A leucine sits in a loop of the putative pre-16S rRNA nuclease from Chloroflexota, with an isoleucine beside it, offering a greasy patch among mostly polar neighbours. A 64-residue minibinder with three helices was modelled against this site. Every structure and binding effect described here was computed, and nothing was measured.

Target sequence: MKCGHQPSLATPFSVSRPANSHSLSLGGRHVSRILAVDPGDKRHGLAISDPTGLIARPLLVLEHTSRAADVREIVLAAEKHEAGTIVVGIPYDIEGNPGPQARKALRLVEALCEITSIPVLTWDESGSTQAALQIRKSDQLLDARAAAVILQEYLNAQTD

Starting binder: MSSEEKARAIIENISDADLEETYENFLEVRELGIIPSEENLERFLKKMEIVEKKYKEYEEAKKQ

Modelled complex:
Amino acid sequence: MKCGHQPSLATPFSVSRPANSHSLSLGGRHVSRILAVDPGDKRHGLAISDPTGLIARPLLVLEHTSRAADVREIVLAAEKHEAGTIVVGIPYDIEGNPGPQARKALRLVEALCEITSIPVLTWDESGSTQAALQIRKSDQLLDARAAAVILQEYLNAQTD
Amino acid sequence: MSSEEKARAIIENISDADLEETYENFLEVRELGIIPSEENLERFLKKMEIVEKKYKEYEEAKKQ
């Protein structure tokens, strides 16, 4: 349906509809952690900021199963780590156009908005992962490191 | 307020526990070789300097 509609999971028969939109918390305040998602075909990389929002680190890698399962796992991770914002990287091409992967990421955003009241933002990652990444090799966390690059770019770009 | 000015304000009033975590995150990011885009590199390096300076002051204070 629409963003801002979220059922309660406190009991199987309890349904709550959160009030519509609330003001977005903007830069200059360290209110909560930010969780970032770098969507992929096989896996999603996740990263988390420290509580102050200064430094991003890799968090974990989720194996893709279905969009519905993926967004549930992302929300669970956000809740577990007390993230107040979820940022999803959108891989626009170098000219800023959405290709198939960007459209797939946008559908993930829509699905996230359907099941959580946690603010979900998008961040244009066109070129940034390749341009910014200087990797010391750790194959186990490669996708999570890419998510950390995306999140750190988002944090560094926040100016009012 | 610039990214650097925001970082200074945050660090000035940071709790010991949050400072420990921020510094640990900084060390992990450095170990992994995660480097921001050229556009954001200077902002990131200035944040890192601010965090590292505060952490050194915190560590020195613990020796007192």
């Amino acid at each position: 349906m629409k963003c801002g509609h979220q059922p309660s999971l406190a009991t199987p028969f309890s349904v709550s509809r959160p009030a519509n939109s609330h003001s977005l918390s903007l830069g200059g305040r360290h209110v909560s952690r930010i969780l970032a998602v770098d969507p992929g075909d096989k896996r999603h990389g996740l990263a988390i900021s420290d509580p102050t929002g200064l430094i991003a680190r890799p968090l974990l890698v989720l194996e893709h199963t279905s969009r519905a399962a993926d967004v549930r796992e992302i929300v669970l991770a956000a809740e577990k780590h007390e993230a107040g914002t979820i940022v999803v990287g959108i891989p626009y091409d170098i000219e800023g156009n959405p290709g198939p992967q960007a459209r797939k990421a946008l559908r993930l955003v829509e699905a996230l908005c359907e099941i959580t009241s946690i603010p979900v933002l998008t961040w244009d990652e066109s070129g940034s992962t390749q341009a910014a990444l200087q990797i010391r090799k750790s194959d186990q966390l490669l996708d999570a490191r890419a998510a950390a690059v995306i999140l750190q770019e988002y944090l560094n770009a926040q100016t009012d | 307020m610039s990214s650097e000015e925001k970082a200074r304000a945050i660090i000035e009033n940071i709790s010991d526990a949050d400072l420990e975590e921020t510094y640990e995150n900084f060390l992990e990011v450095r170990e992994l070789g995660i480097i921001p885009s050229e556009e954001n590199l200077e902002r990131f390096l200035k944040k890192m300097e601010i965090v590292e300076k505060k952490y050194k002051e915190y560590e020195e204070a613990k020796k007192q």

That leucine is the target's L54. In the starting model, the binder's I10 and I11 rested against it, while the second helix ran past target residues D50, P51, I55 and R57. The third helix reached a target helix bearing Q152, E153 and N156. A script made one swap at a time in the best design so far, the incumbent, and each variant was compared with that incumbent.

## D18L in the second helix

The D18L variant of the binder was predicted to lose a great deal of affinity. D18 had rested against the target's P51, and with leucine there the binder could not be placed on the target with confidence. Leucine might seem a natural partner for a proline ring, but the result suggests that this position suited a small, charged side chain. The starting design stayed.

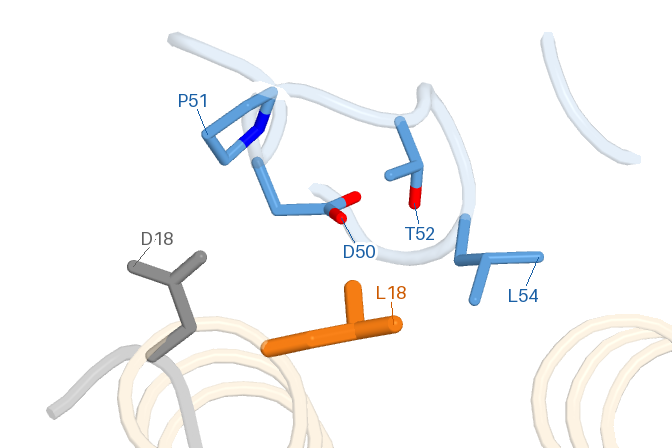
D18L beside target residues D50, P51, T52 and L54, with the old side chain in gray, the new one in orange and the target's residues in blue. Dashes in these pictures mark polar contacts in a single prediction; a bond that most other predictions lack is treated as absent in the text.

## A7G in the first helix

Predicted binding to the target after A7G was essentially unchanged. A7 had only grazed the target's L54, and glycine made no lasting contact. Elsewhere, the binder's F26 and V29 gained packing on target I55, while its T22 and E28 lost packing on target D50 and R57. The alanine's methyl group apparently mattered little, and the swap was not kept.

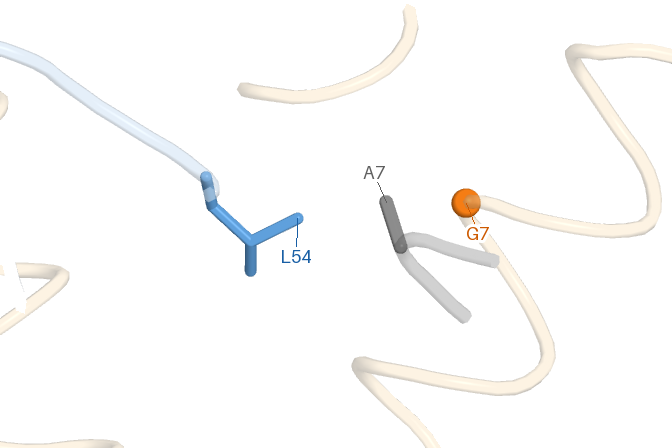
A7G next to the target's L54.

## I14M in the first loop

With I14M present, the binder's hold on the target was expected to stay about the same. Isoleucine had leaned on the target's T52, and the longer methionine reached L54 as well. Neither that nor new hydrogen bonds to the target's backbone from the binder's S3, K6 and K47 displaced the incumbent.

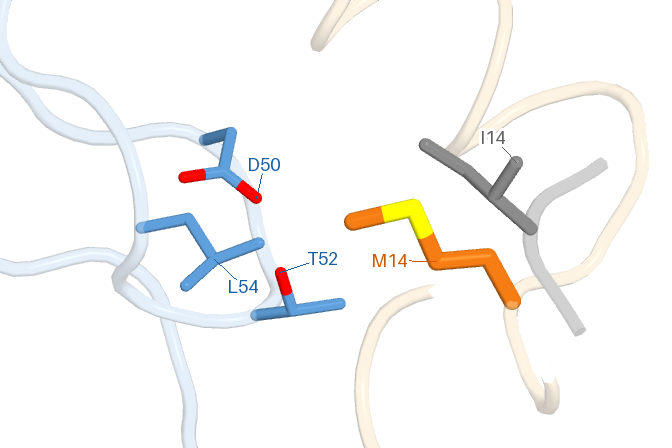
I14M with target residues D50, T52 and L54.

## N40M in the third helix

The N40M variant gained predicted affinity and became the incumbent. Asparagine had hydrogen-bonded to the target's E153 and touched N156, whereas methionine lay against Q152 and E153. The binder's S37 lost a hydrogen bond to E153, and its N25 gained one to the backbone of target I55. Glutamine and glutamate have hydrocarbon stems beneath their polar tips, and covering those may have been worth more than the bonds given up.

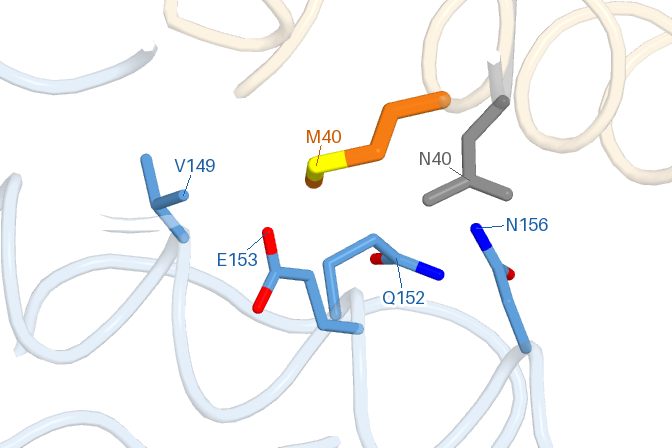
N40M near target residues V149, Q152, E153 and N156, with the old binder laid onto the new pose.

## P36Q in the second loop

Computed binding after P36Q improved greatly, and the swap was carried forward alongside N40M. Neither proline nor glutamine touched the target consistently, so direct contact did not explain the gain. Farther away, the binder's K6 formed hydrogen bonds to the backbone of target T159 and D160, and its F26 met target L54, while some other second-helix contacts disappeared. Removing a rigid proline may have let the helices settle differently.

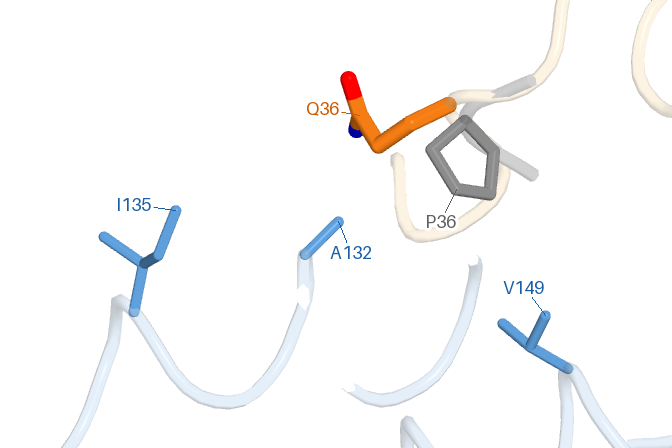
P36Q with target residues A132, I135 and V149.

## I35L in the second loop

With I35L in place, the binder's modelled grip held steady. Isoleucine had made no stable contact, and leucine merely brushed the target's V149 and Q152, while the binder's neighbouring Q36 found target L133. Moving a branch in a side chain this peripheral seemed to matter little, and the incumbent stood.

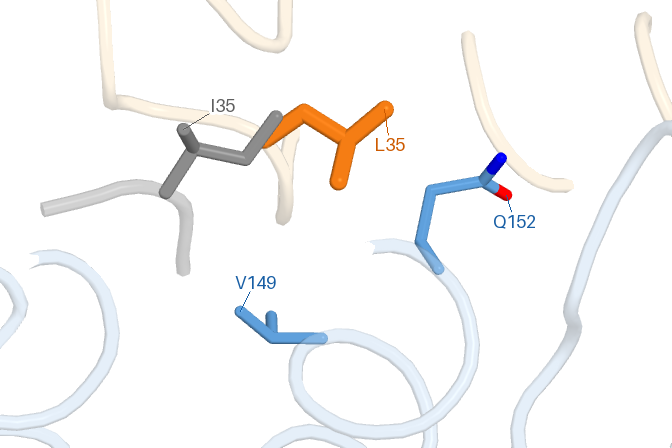
I35L near the target's V149 and Q152.

## V29L in the second helix

The V29L variant was predicted to bind far more weakly and was discarded. Valine had nestled against the target's I55 and R57, but leucine met Q152 instead, and the binder shifted. Despite some new contacts, its F26, I34 and M40 lost touch with target L54, R145 and V149, respectively. One extra carbon was probably more than the space could comfortably take.

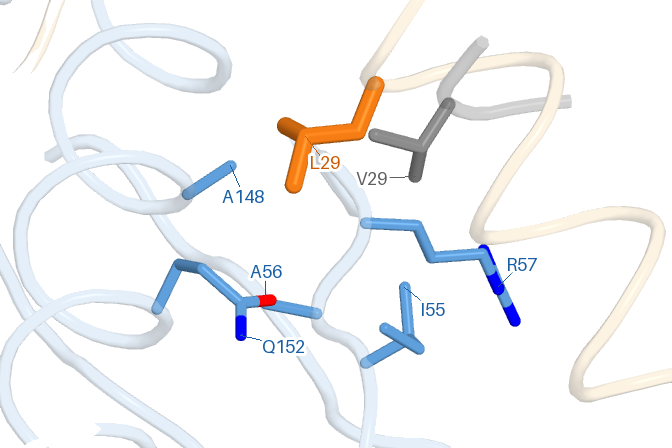
V29L among target residues I55, A56, R57, A148 and Q152.

## I10F in the first helix

Predicted binding after I10F fell sharply, leaving the incumbent in place. Isoleucine had covered both T52 and L54 of the target, while phenylalanine kept only T52. The binder moved, and its K6 lost hold of target T159 and D160. The rigid ring may have pushed the first helix out of position.

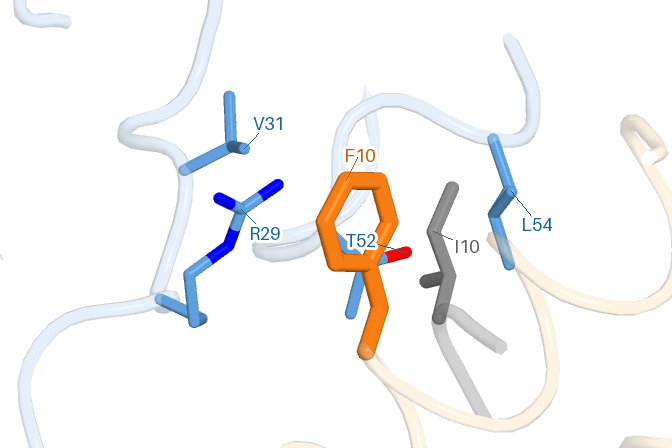
I10F with target residues R29, V31, T52 and L54.

## S3P in the first helix

Given S3P, the binder was expected to hold the target about as well as before. Serine had skimmed the target's T159, and proline skimmed both T159 and D160. Proline is often tolerated in a helix's first turn, which may be why it cost nothing. The swap was not adopted.

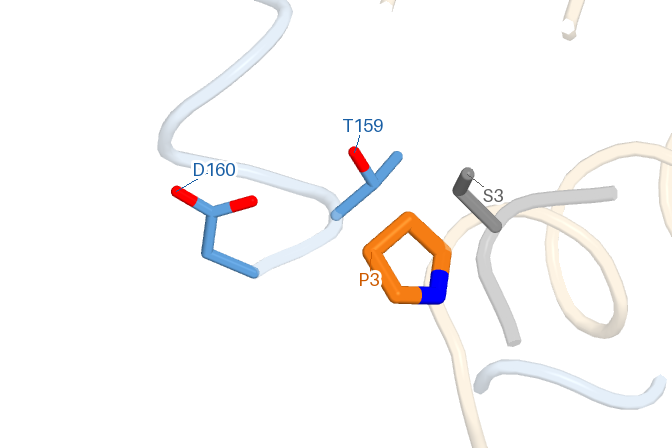
S3P beside the target's T159 and D160.

## K47N in the third helix

The K47N variant gained affinity in the model and took over as the incumbent. Lysine's hydrogen bond to the target's N156 disappeared, and asparagine made only glancing contact with L54. However, the binder's R43, one helical turn away, gained a hydrogen bond to target T159. Removing a long, positively charged neighbour may have let that arginine sit better.

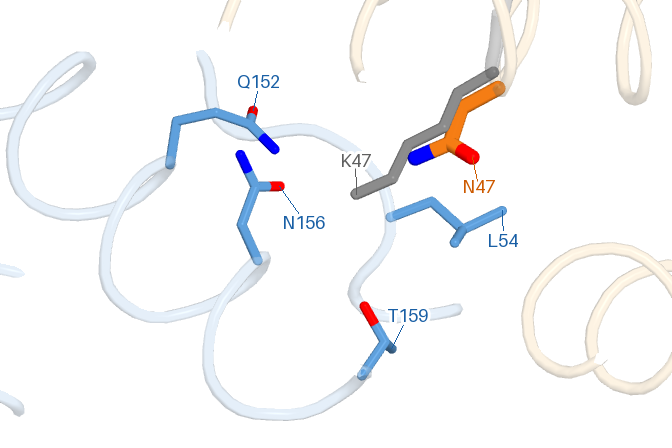
K47N with target residues L54, Q152, N156 and T159.

## V51F in the third helix

Computed binding after V51F was reduced, so valine stayed. It had scarcely reached the target's L54, whereas phenylalanine pressed against it, and the binder's F26 lost its own contact there. The two rings may have competed for the same leucine.

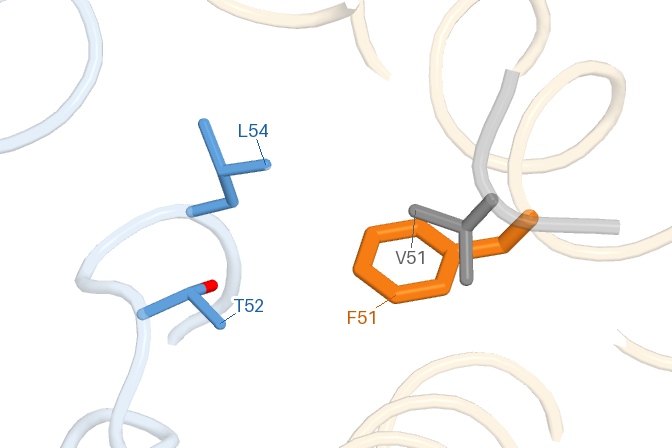
V51F near the target's T52 and L54.

## I10M in the first helix

With I10M present, the binder's predicted hold neither tightened nor loosened. Methionine kept isoleucine's contact with target L54 and traded T52 for G53 and T159, while the binder's I11 moved from L54 to T52. A flexible chain could apparently adapt where phenylalanine could not, but the incumbent remained.

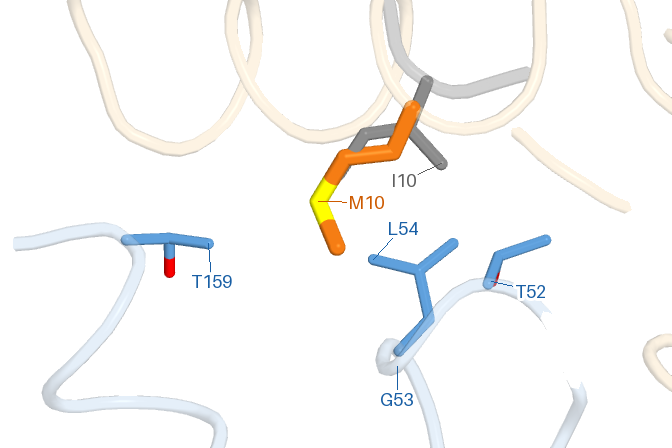
I10M among target residues T52, G53, L54 and T159.

## V29L with K47N in place

The V29L variant of the newer incumbent lost predicted affinity and was set aside. This time leucine retained valine's contact with the target's I55 but gave up R57. The penalty was smaller than before, though both results suggest that this spot fitted the more compact valine.

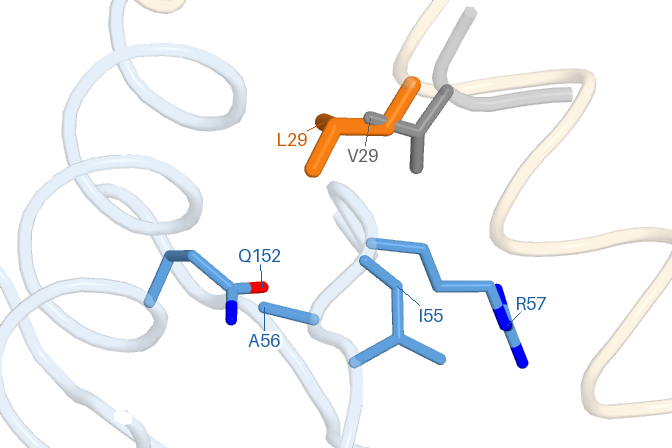
V29L with target residues I55, A56, R57 and Q152.

## R43E in the third helix

Modelled binding after R43E was weaker, and the swap was dropped. Arginine had lain against the target's N156, hydrogen-bonded to its backbone and to T159, and formed a salt bridge with D160. Glutamate kept only the packing on N156. It cannot donate those hydrogen bonds or pair with an aspartate, which probably accounted for the loss.

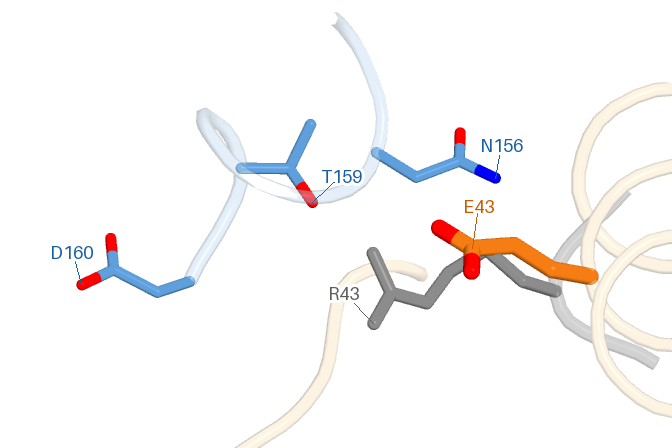
R43E beside target residues N156, T159 and D160.

## N13T in the first loop

Given N13T, the binder's grip was expected to remain much as it was. Asparagine had just grazed the target's G28, and threonine had no regular partner. That faint contact seemed dispensable, and the incumbent carried on.

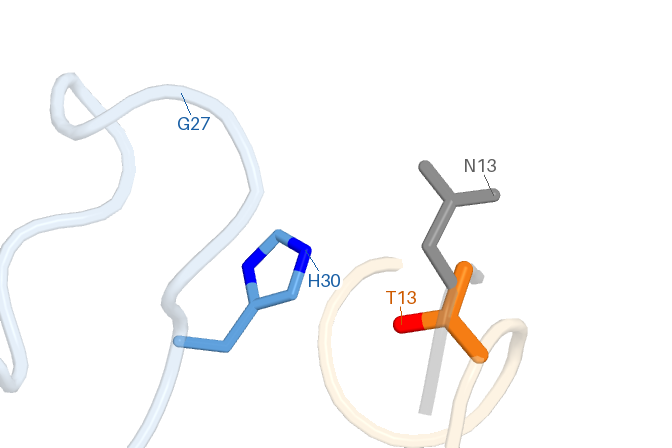
N13T near the target's G27 and H30.

## N13S in the first loop

The N13S variant was predicted to lose affinity and was not kept. Serine exchanged a light touch on the target's G28 for an equally light one on its R29. Since threonine had given up G28 at no cost, the contacts did not explain this result.

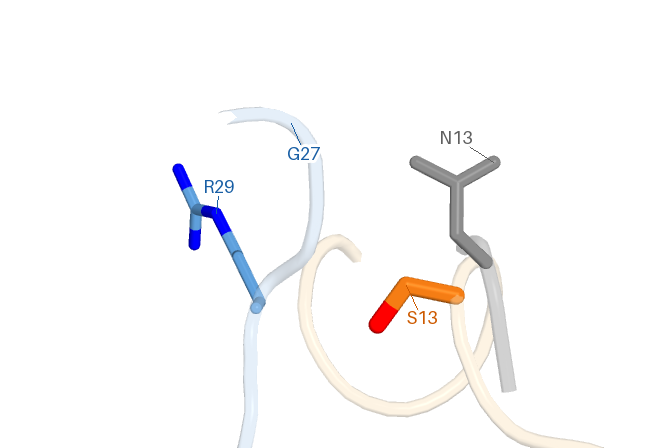
N13S near the target's G27 and R29.

## K6Y in the first helix

Predicted binding after K6Y was about the same. Tyrosine kept lysine's contact with target T159, added L26 and L54, and hydrogen-bonded to the backbone of T52 instead of D160. Other first-helix residues gained contacts too, although the binder's I11 left target L54. The broader footprint brought no clear advantage, so lysine stayed.

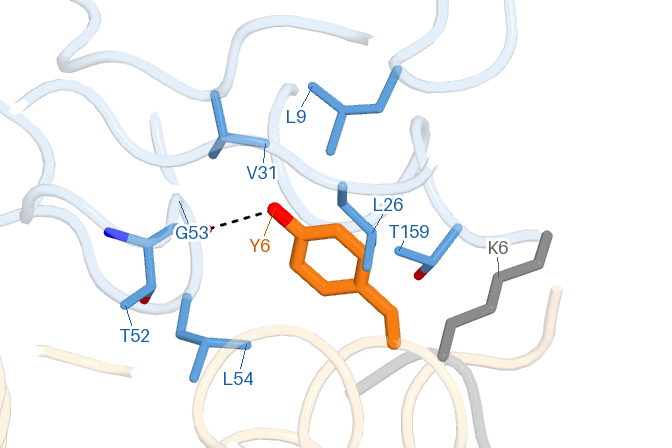
K6Y among target residues including L26, T52, L54 and T159.

## R43T in the third helix

With R43T present, the binder's computed hold loosened, and the incumbent was retained. Threonine still touched the target's N156 but lost arginine's hydrogen bonds and its salt bridge to D160. The binder's K6 also lost its bond to the D160 backbone. Because neutral threonine suffered as glutamate had, the missing arginine interactions seem a likelier cause than charge repulsion alone.

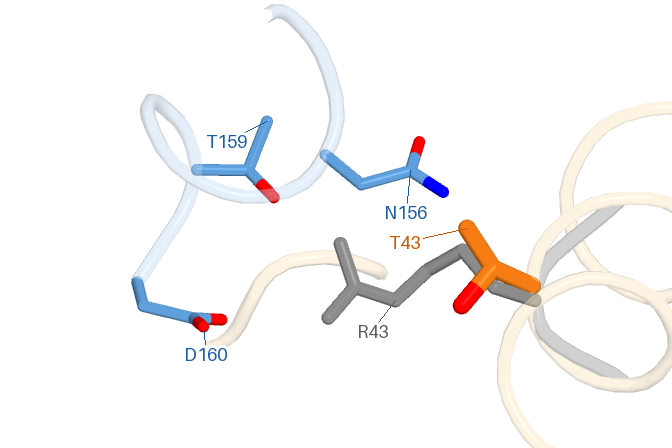
R43T beside target residues N156, T159 and D160.

## What this target wants

The best design combined N40M, P36Q and K47N. It was predicted to bind far better than the starting binder, and its interface was modelled with confidence.

Final binder: MSSEEKARAIIENISDADLEETYENFLEVRELGIIQSEEMLERFLKNMEIVEKKYKEYEEAKKQ

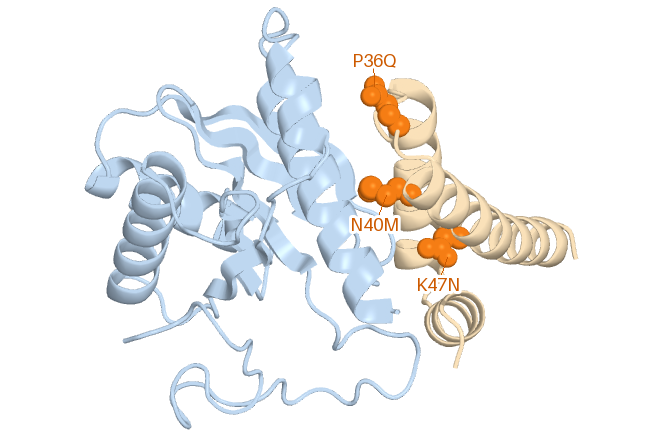
The whole final complex, with the target in pale blue, the binder in pale orange and the side chains changed by P36Q, N40M and K47N as orange spheres.

The predictions favor a well-fitted hydrophobic cover for the target's T52, L54 and I55, supplied by the binder's I10, I11, I14, F26, V29 and F44, with L32 and I34 extending it to target P58. Size matters here. Binder positions 10 and 14 accepted isoleucine or methionine, and position 29 preferred valine to leucine. Phenylalanine at 10 or 51 is best avoided, since each cost existing contacts.

Near the target's D50 and P51, the models favor keeping the binder's D18 over a leucine. The binder's E21 and T22 supplied a salt bridge to target R33 and a hydrogen bond to D50, though neither was varied.

Along the target helix, the predictions favor methionine at binder position 40, lying across V149, Q152 and E153. They also favor arginine at 43, long and positively charged, to reach target N156, T159 and D160, and they argue against a short or acidic replacement. Finally, they prefer glutamine to proline at binder position 36 and asparagine to lysine at 47, choices that made little direct contact and may have helped by letting other residues settle against the target.